Client: The target is a TraR/DksA family transcriptional regulator from Nitrospira, with this sequence: MTQPTLDYDHFRATLLTLQRELLAVSATGQEAAQPVELDQTAVGRVSRMDALQQQAMAQAAQQRRHIQLQRIESALQRLENGKFGWCVRCGEEISRKRLDVDPTAPLCIACADGRNP

The starting minibinder is: SPPSEEDIEKVKKFAKEQKEYFSRLINELREEKGEESGVNLDEIYEKLKEKKEEFKERMIKEGNPPLSILFQFIVFPYVEFALEVVEELRSQ

The two are predicted to dock like this:
Amino acid sequence: MTQPTLDYDHFRATLLTLQRELLAVSATGQEAAQPVELDQTAVGRVSRMDALQQQAMAQAAQQRRHIQLQRIESALQRLENGKFGWCVRCGEEISRKRLDVDPTAPLCIACADGRNP
Amino acid sequence: SPPSEEDIEKVKKFAKEQKEYFSRLINELREEKGEESGVNLDEIYEKLKEKKEEFKERMIKEGNPPLSILFQFIVFPYVEFALEVVEELRSQ
């Protein structure tokens, strides 16, 4: 069942664009997320610390992006199954405004805030 | 309407700048923490929370939801990582 006020083609296109761009960013950042092999003859101690910190930040960002990709995939599945736009907890409509901000949202505001049973 | 390639590249450039900014901030915090420098971690934590809210407001102001969501996916992780590092240092 679909929510009559939602433009599902728009949200599908939005989610596919986000997926494509997020996959592209993840592929570009793969080198930075890999363990850095340190050459002690070519890299000083301070430079080695900077590289390790940049690697840690890239790995954390990549991990968060992988979570977002999973949420995108789930939202696309809900589009396929006719469940997009309906809160997975309470079954009420998820507002257009909330989906405009986050088209991957599975819960209405009330459930996301823990206010609904 | 879909975001232009130019707008997407601006968001990617901004994300790279934020990665470098927060990486430098974290390096400075870890170095100063180890030297007992008197850095006010509570104040820095609050400033980072404020910066995260500024990013949210900027996304809303842009008025292009796909671009705003891309911003959230590739910019926010860096400020969120910085917040986690500061919280870890505060608990030591």

Consultant: Every structure here, and every gain, loss or lack of change, is a computational estimate rather than a measurement.

Client: What happens with binder Gln72 to Tyr and Pro77 to Tyr?

Consultant: That design is a poorer predicted binder than the start. Both mutations put aromatic rings on the binder's third helix, but neither design docks with confidence, so no reliable contacts explain the drop. The start remains the template, the best design so far.

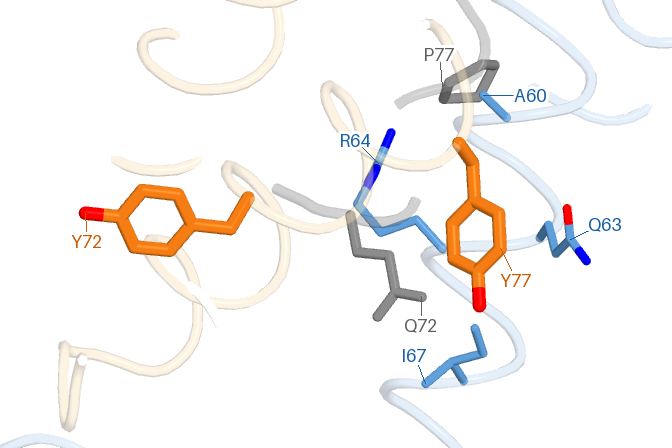
Gln72 to Tyr and Pro77 to Tyr near target Ala60, Gln63, Arg64 and Ile67, with old side chains gray, new ones orange and target residues blue. These views use one predicted model apiece and draw its polar contacts as dashes; the text goes by what most predictions agree on, which may be fewer bonds.

Client: And Ile8 to Tyr?

Consultant: It gives a poorer predicted binder. A larger, partly polar ring replaces a branched hydrocarbon in the first helix, and placement on the target stays uncertain.

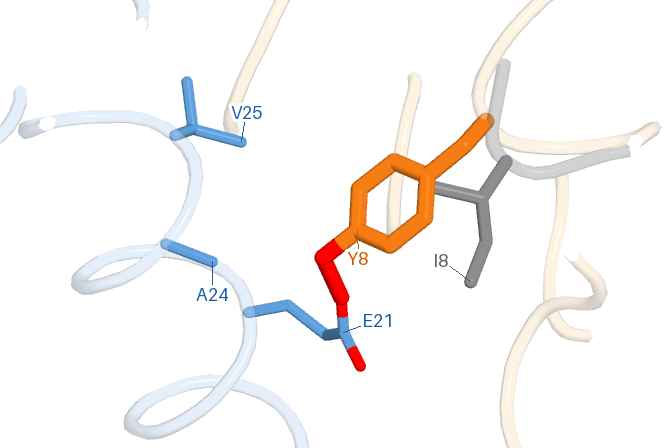
Ile8 to Tyr beside target Glu21, Ala24 and Val25.

Client: How does Glu84 to Asp fare?

Consultant: The predicted binder is poorer. This third-helix side chain keeps its charge but loses reach. Aspartate also suits helices less well, though without a dependable pose the cause is open.

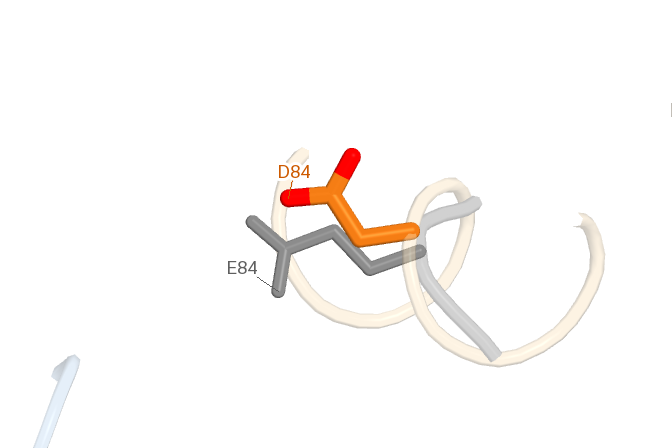
Glu84 to Asp, with no target residue near enough to draw.

Client: What about Ile26 to Thr with Phe81 to Met?

Consultant: Together they make a poorer predicted binder. The first helix loses hydrophobic surface and the third loses a ring. Docking remains uncertain, and neither mutation can be singled out.

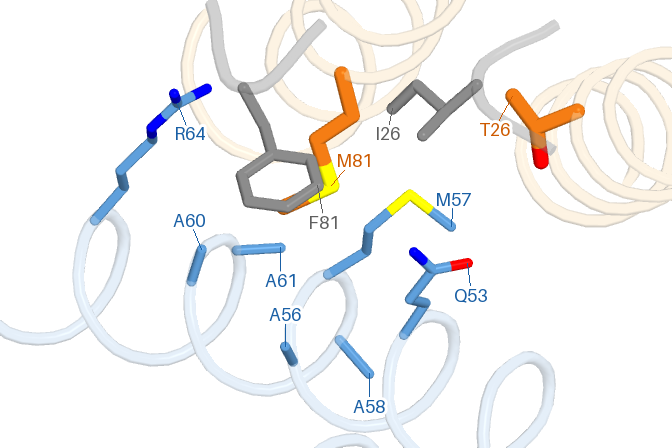
Ile26 to Thr and Phe81 to Met near target Gln53, Met57, Ala60 and Arg64.

Client: Tyr78 to Arg and Glu80 to Arg?

Consultant: This pair yields a poorer predicted binder. The third helix becomes considerably more positive, but no trustworthy complex shows what the arginines meet.

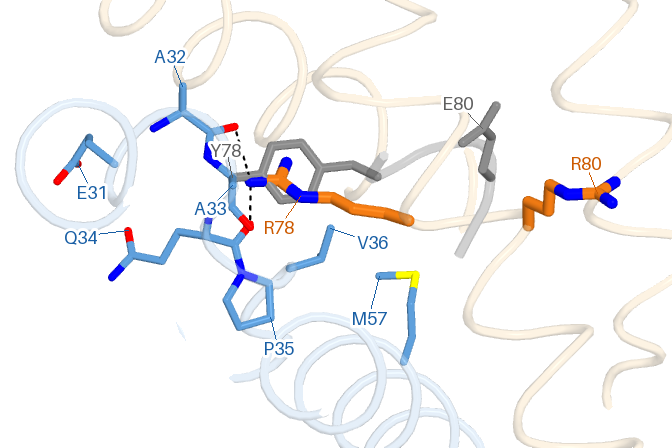
Tyr78 to Arg and Glu80 to Arg near target Glu31, Gln34, Val36 and Met57.

Client: What does Ile69 to Glu do?

Consultant: It makes a poorer predicted binder. A charge replaces a hydrophobic side chain early in the third helix, with no credible binding arrangement before or after.

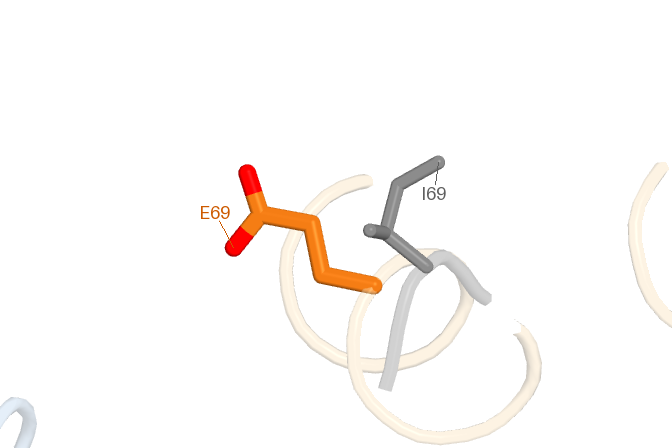
Ile69 to Glu, with no target residue within drawing range.

Client: And Ile69 to Thr?

Consultant: That too is a poorer predicted binder, still without a settled pose. Both replacements are more polar than isoleucine, so this position may prefer a hydrophobic residue.

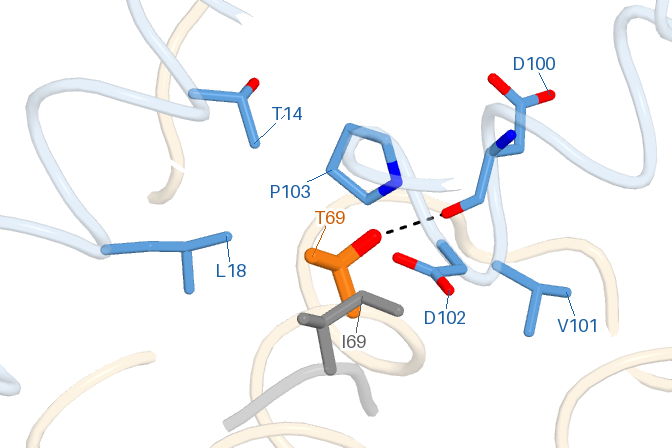
Ile69 to Thr near target Thr14, Leu18, Val101 and Pro103.

Client: How about Leu70 to Asp with Tyr78 to Asp?

Consultant: The result is a poorer predicted binder. Two bulky third-helix residues become short acids, which might weaken packing or the helix itself. The docking is too uncertain to tell.

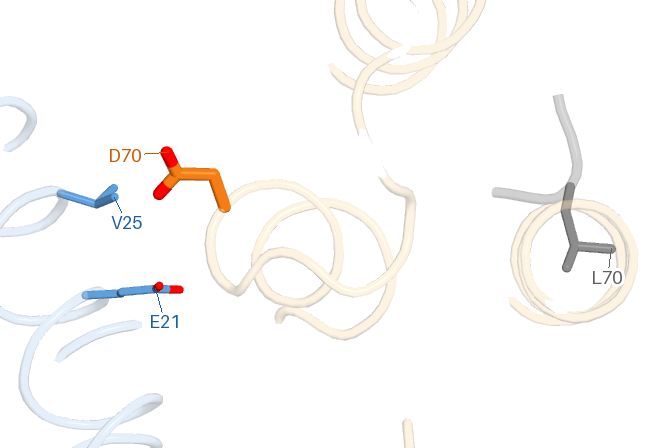
Leu70 to Asp beside target Glu21 and Val25.

Client: Ile8 to Thr together with Phe81 to Leu?

Consultant: Against the template, it is a poorer predicted binder. Both side chains shrink, and again there are no dependable contacts to compare. None of the mutations so far is kept.

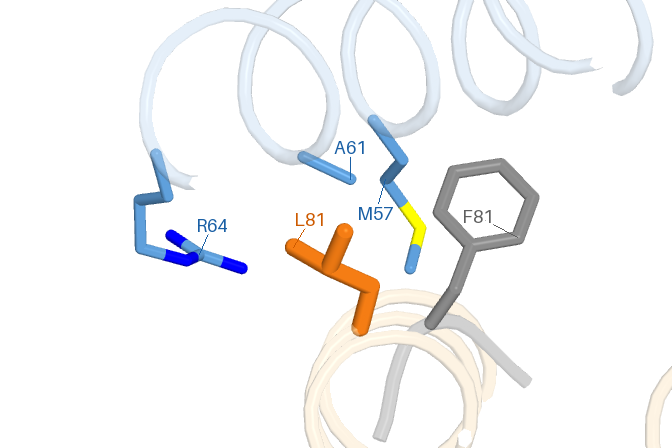
Phe81 to Leu near target Met57, Ala61 and Arg64.

Client: What comes of Asn27 to Ala and Pro66 to Thr?

Consultant: This is a much better predicted binder, and it becomes the template. Where the start has no reliable placement, a defined interface appears. Ala27, in the first helix, rests against target Met49 and Gln53. Thr66, in the third, hydrogen-bonds to target Thr14 and packs against it and Thr17.

Alanine is compact and favors helices, while threonine offers a hydroxyl that proline lacks. Either could help, but they arrive together, so the credit cannot be divided.

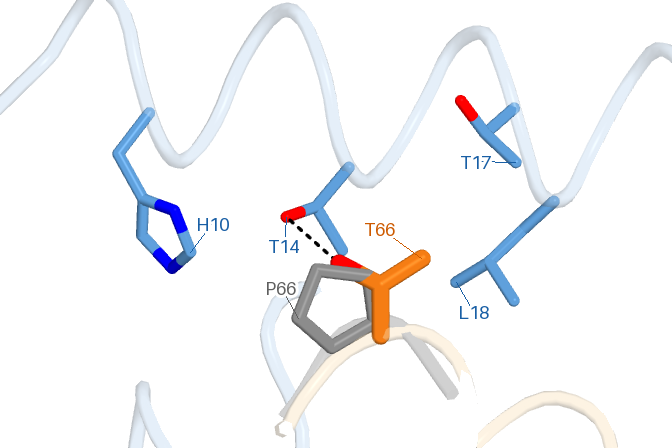
Pro66 to Thr beside target His10, Thr14, Thr17 and Leu18.

Client: On that template, what about Phe22 to Trp and Pro77 to Leu?

Consultant: They give a much poorer predicted binder. In the template, first-helix Phe22 only grazes target Met57, while Pro77 sits against target Ala61 and Arg64. With both enlarged, the pose is no longer reliable. Crowding at the interface or within the binder is plausible, from either mutation.

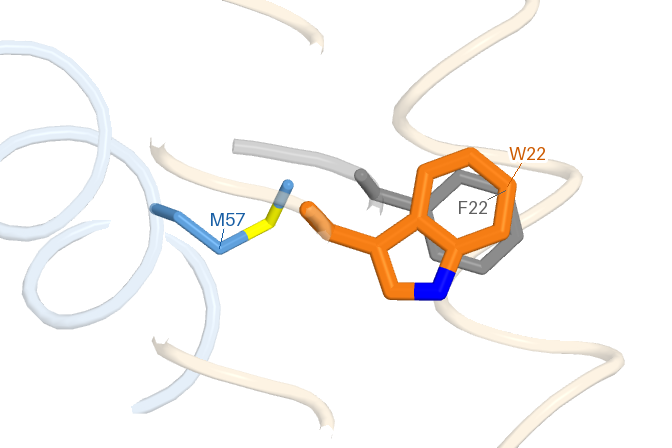
Phe22 to Trp, overlaid on the template's pose beside target Met57.

Client: Leu70 to Val with Phe73 to Tyr?

Consultant: The predicted binder is far poorer. Template Leu70 contacts target Leu18 and Glu21, and Phe73 lies against target Leu18, Leu22 and Gln68. The new design has no convincing pose. Valine may fall short of this largely hydrophobic patch, or tyrosine may bury a hydroxyl without a partner.

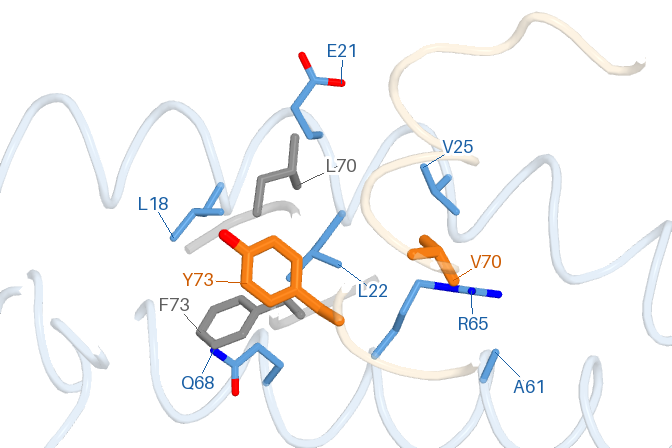
Leu70 to Val and Phe73 to Tyr near target Leu18, Glu21, Leu22 and Gln68.

Client: What does Lys16 to Gln change?

Consultant: It is about as good a predicted binder as the template. Lys16, in the first helix, has no persistent target contact, and glutamine just brushes target Gln30. A backbone hydrogen bond also appears between binder Arg24 and target Asp50, without a clear benefit. The position seems peripheral, and the template keeps lysine.

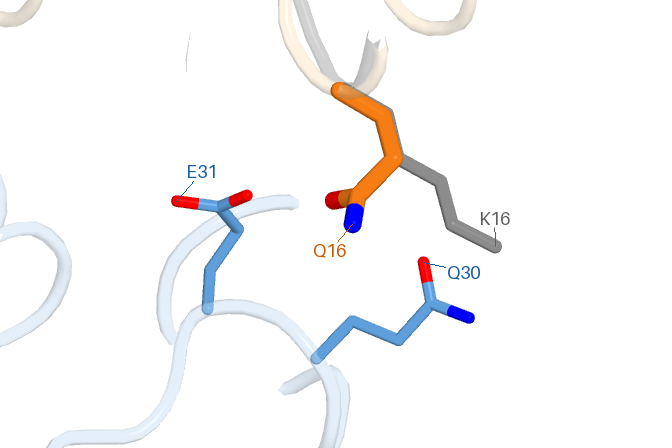
Lys16 to Gln near target Gln30 and Glu31.

Client: And Arg30 to Tyr?

Consultant: That makes a much poorer predicted binder. Arg30, in the first helix, only lightly touches target Gln53, whereas tyrosine packs against both Met49 and Gln53. These contacts do not explain the loss. Arginine's charge or flexibility may matter, and extra packing alone does not ensure a better prediction.

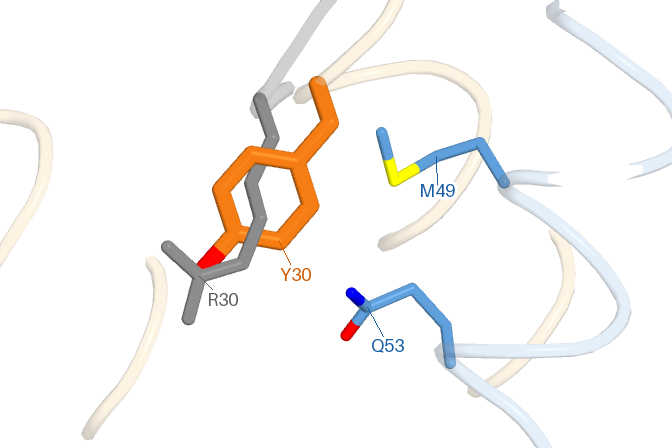
Arg30 to Tyr beside target Met49 and Gln53.

Client: How do Phe73 to Leu and Phe81 to Lys fare?

Consultant: The design is a far poorer predicted binder. It removes the ring against target Leu18, Leu22 and Gln68, and the one covering target Ala56, Met57 and Ala60, and the docking becomes uncertain. Leucine probably fills less space, and lysine brings charge to a nonpolar patch, but their separate effects are unknown.

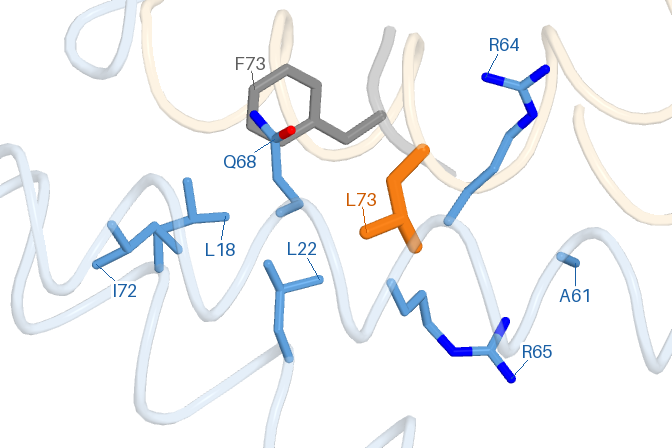
Phe73 to Leu near target Leu18, Leu22, Arg65 and Gln68.

Client: What about Lys19 to Phe?

Consultant: It is a better predicted binder and becomes the template. Lys19, in the first helix, packs against target Gln54 and Ala58. Phenylalanine keeps those contacts and adds Met57, while binder Arg30 gains a hydrogen bond to target Gln53. An uncharged ring probably suits the methionine and alanine surface better than lysine does.

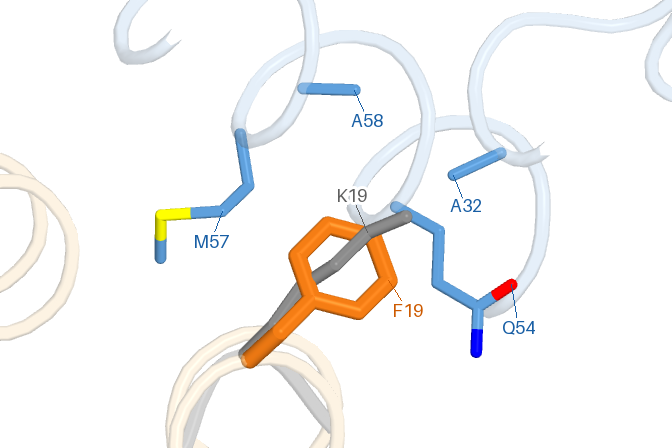
Lys19 to Phe near target Gln54, Met57 and Ala58.

Client: And Leu70 to Ile?

Consultant: The outcome is a much poorer predicted binder. Leucine meets target Leu18 and Glu21, but isoleucine retains only Leu18. The binder shifts, parting its Glu31 from target Met49 and its Thr66 from target Thr17. These side chains are equal in size, so shape is the likely cause: isoleucine, like the earlier valine, branches next to the backbone. Leucine stays.

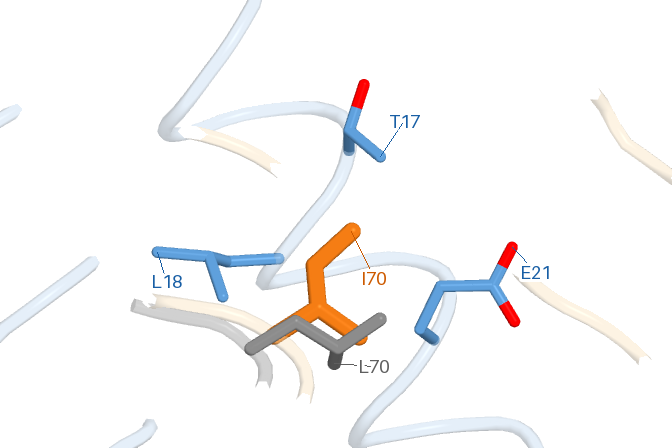
Leu70 to Ile beside target Thr17, Leu18 and Glu21.

Client: Which design is best overall?

Consultant: The one carrying Lys19 to Phe, Asn27 to Ala and Pro66 to Thr. It is a much better predicted binder than the start, with a confidently modelled interface. Its sequence is: SPPSEEDIEKVKKFAKEQFEYFSRLIAELREEKGEESGVNLDEIYEKLKEKKEEFKERMIKEGNPTLSILFQFIVFPYVEFALEVVEELRSQ

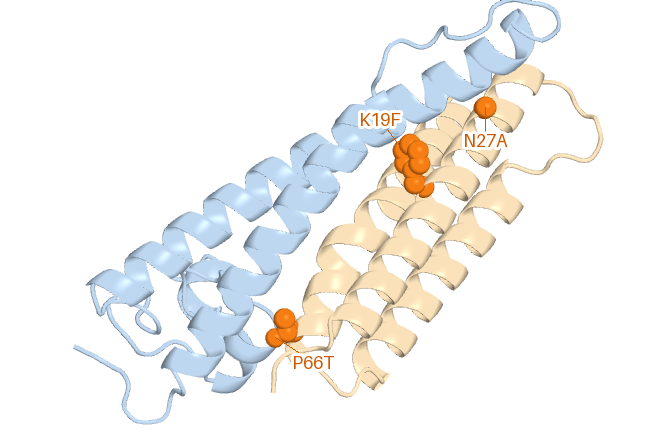
The final complex, with the target pale blue, the binder pale orange and side chains that differ from the start as orange spheres.

Client: What does this target want from a binder?

Consultant: The predictions favor hydrophobic side chains on the binder's first and third helices, laid against a mostly helical target surface. Binder Ile69, Leu70 and Phe73 gather around target Leu18, with Ile69 also reaching Val101 and Pro103. The rings of binder Phe19, Tyr78 and Phe81 surround target Met57. Compact residues fit at binder Ala27, against target Met49, Asp50 and Gln53, and at binder Pro77, against target Ala61 and Arg64.

Polar partners complete the modelled interface. Binder Thr66 hydrogen-bonds to target Thr14, and binder Arg30 to target Gln53. Salt bridges join binder Glu5 to target Arg20, Lys12 to target Glu21, Arg24 to target Asp50, and both Glu80 and Glu84 to target Arg64. Glu5 also lies near the like charge of target Glu21, and most of these pairings are not tested individually.

The clearest things the predictions argue against are isoleucine at 70 and tyrosine at 30. Polar residues at 69, tyrosine at 8 and aspartate at 84 also fare poorly, though only in designs with uncertain docking. Paired mutations suggest caution about enlarging 22 and 77 or replacing the phenylalanines at 73 and 81. Above all, the predictions favor matching side-chain shape to each patch, since even a conservative swap can shift the whole binder.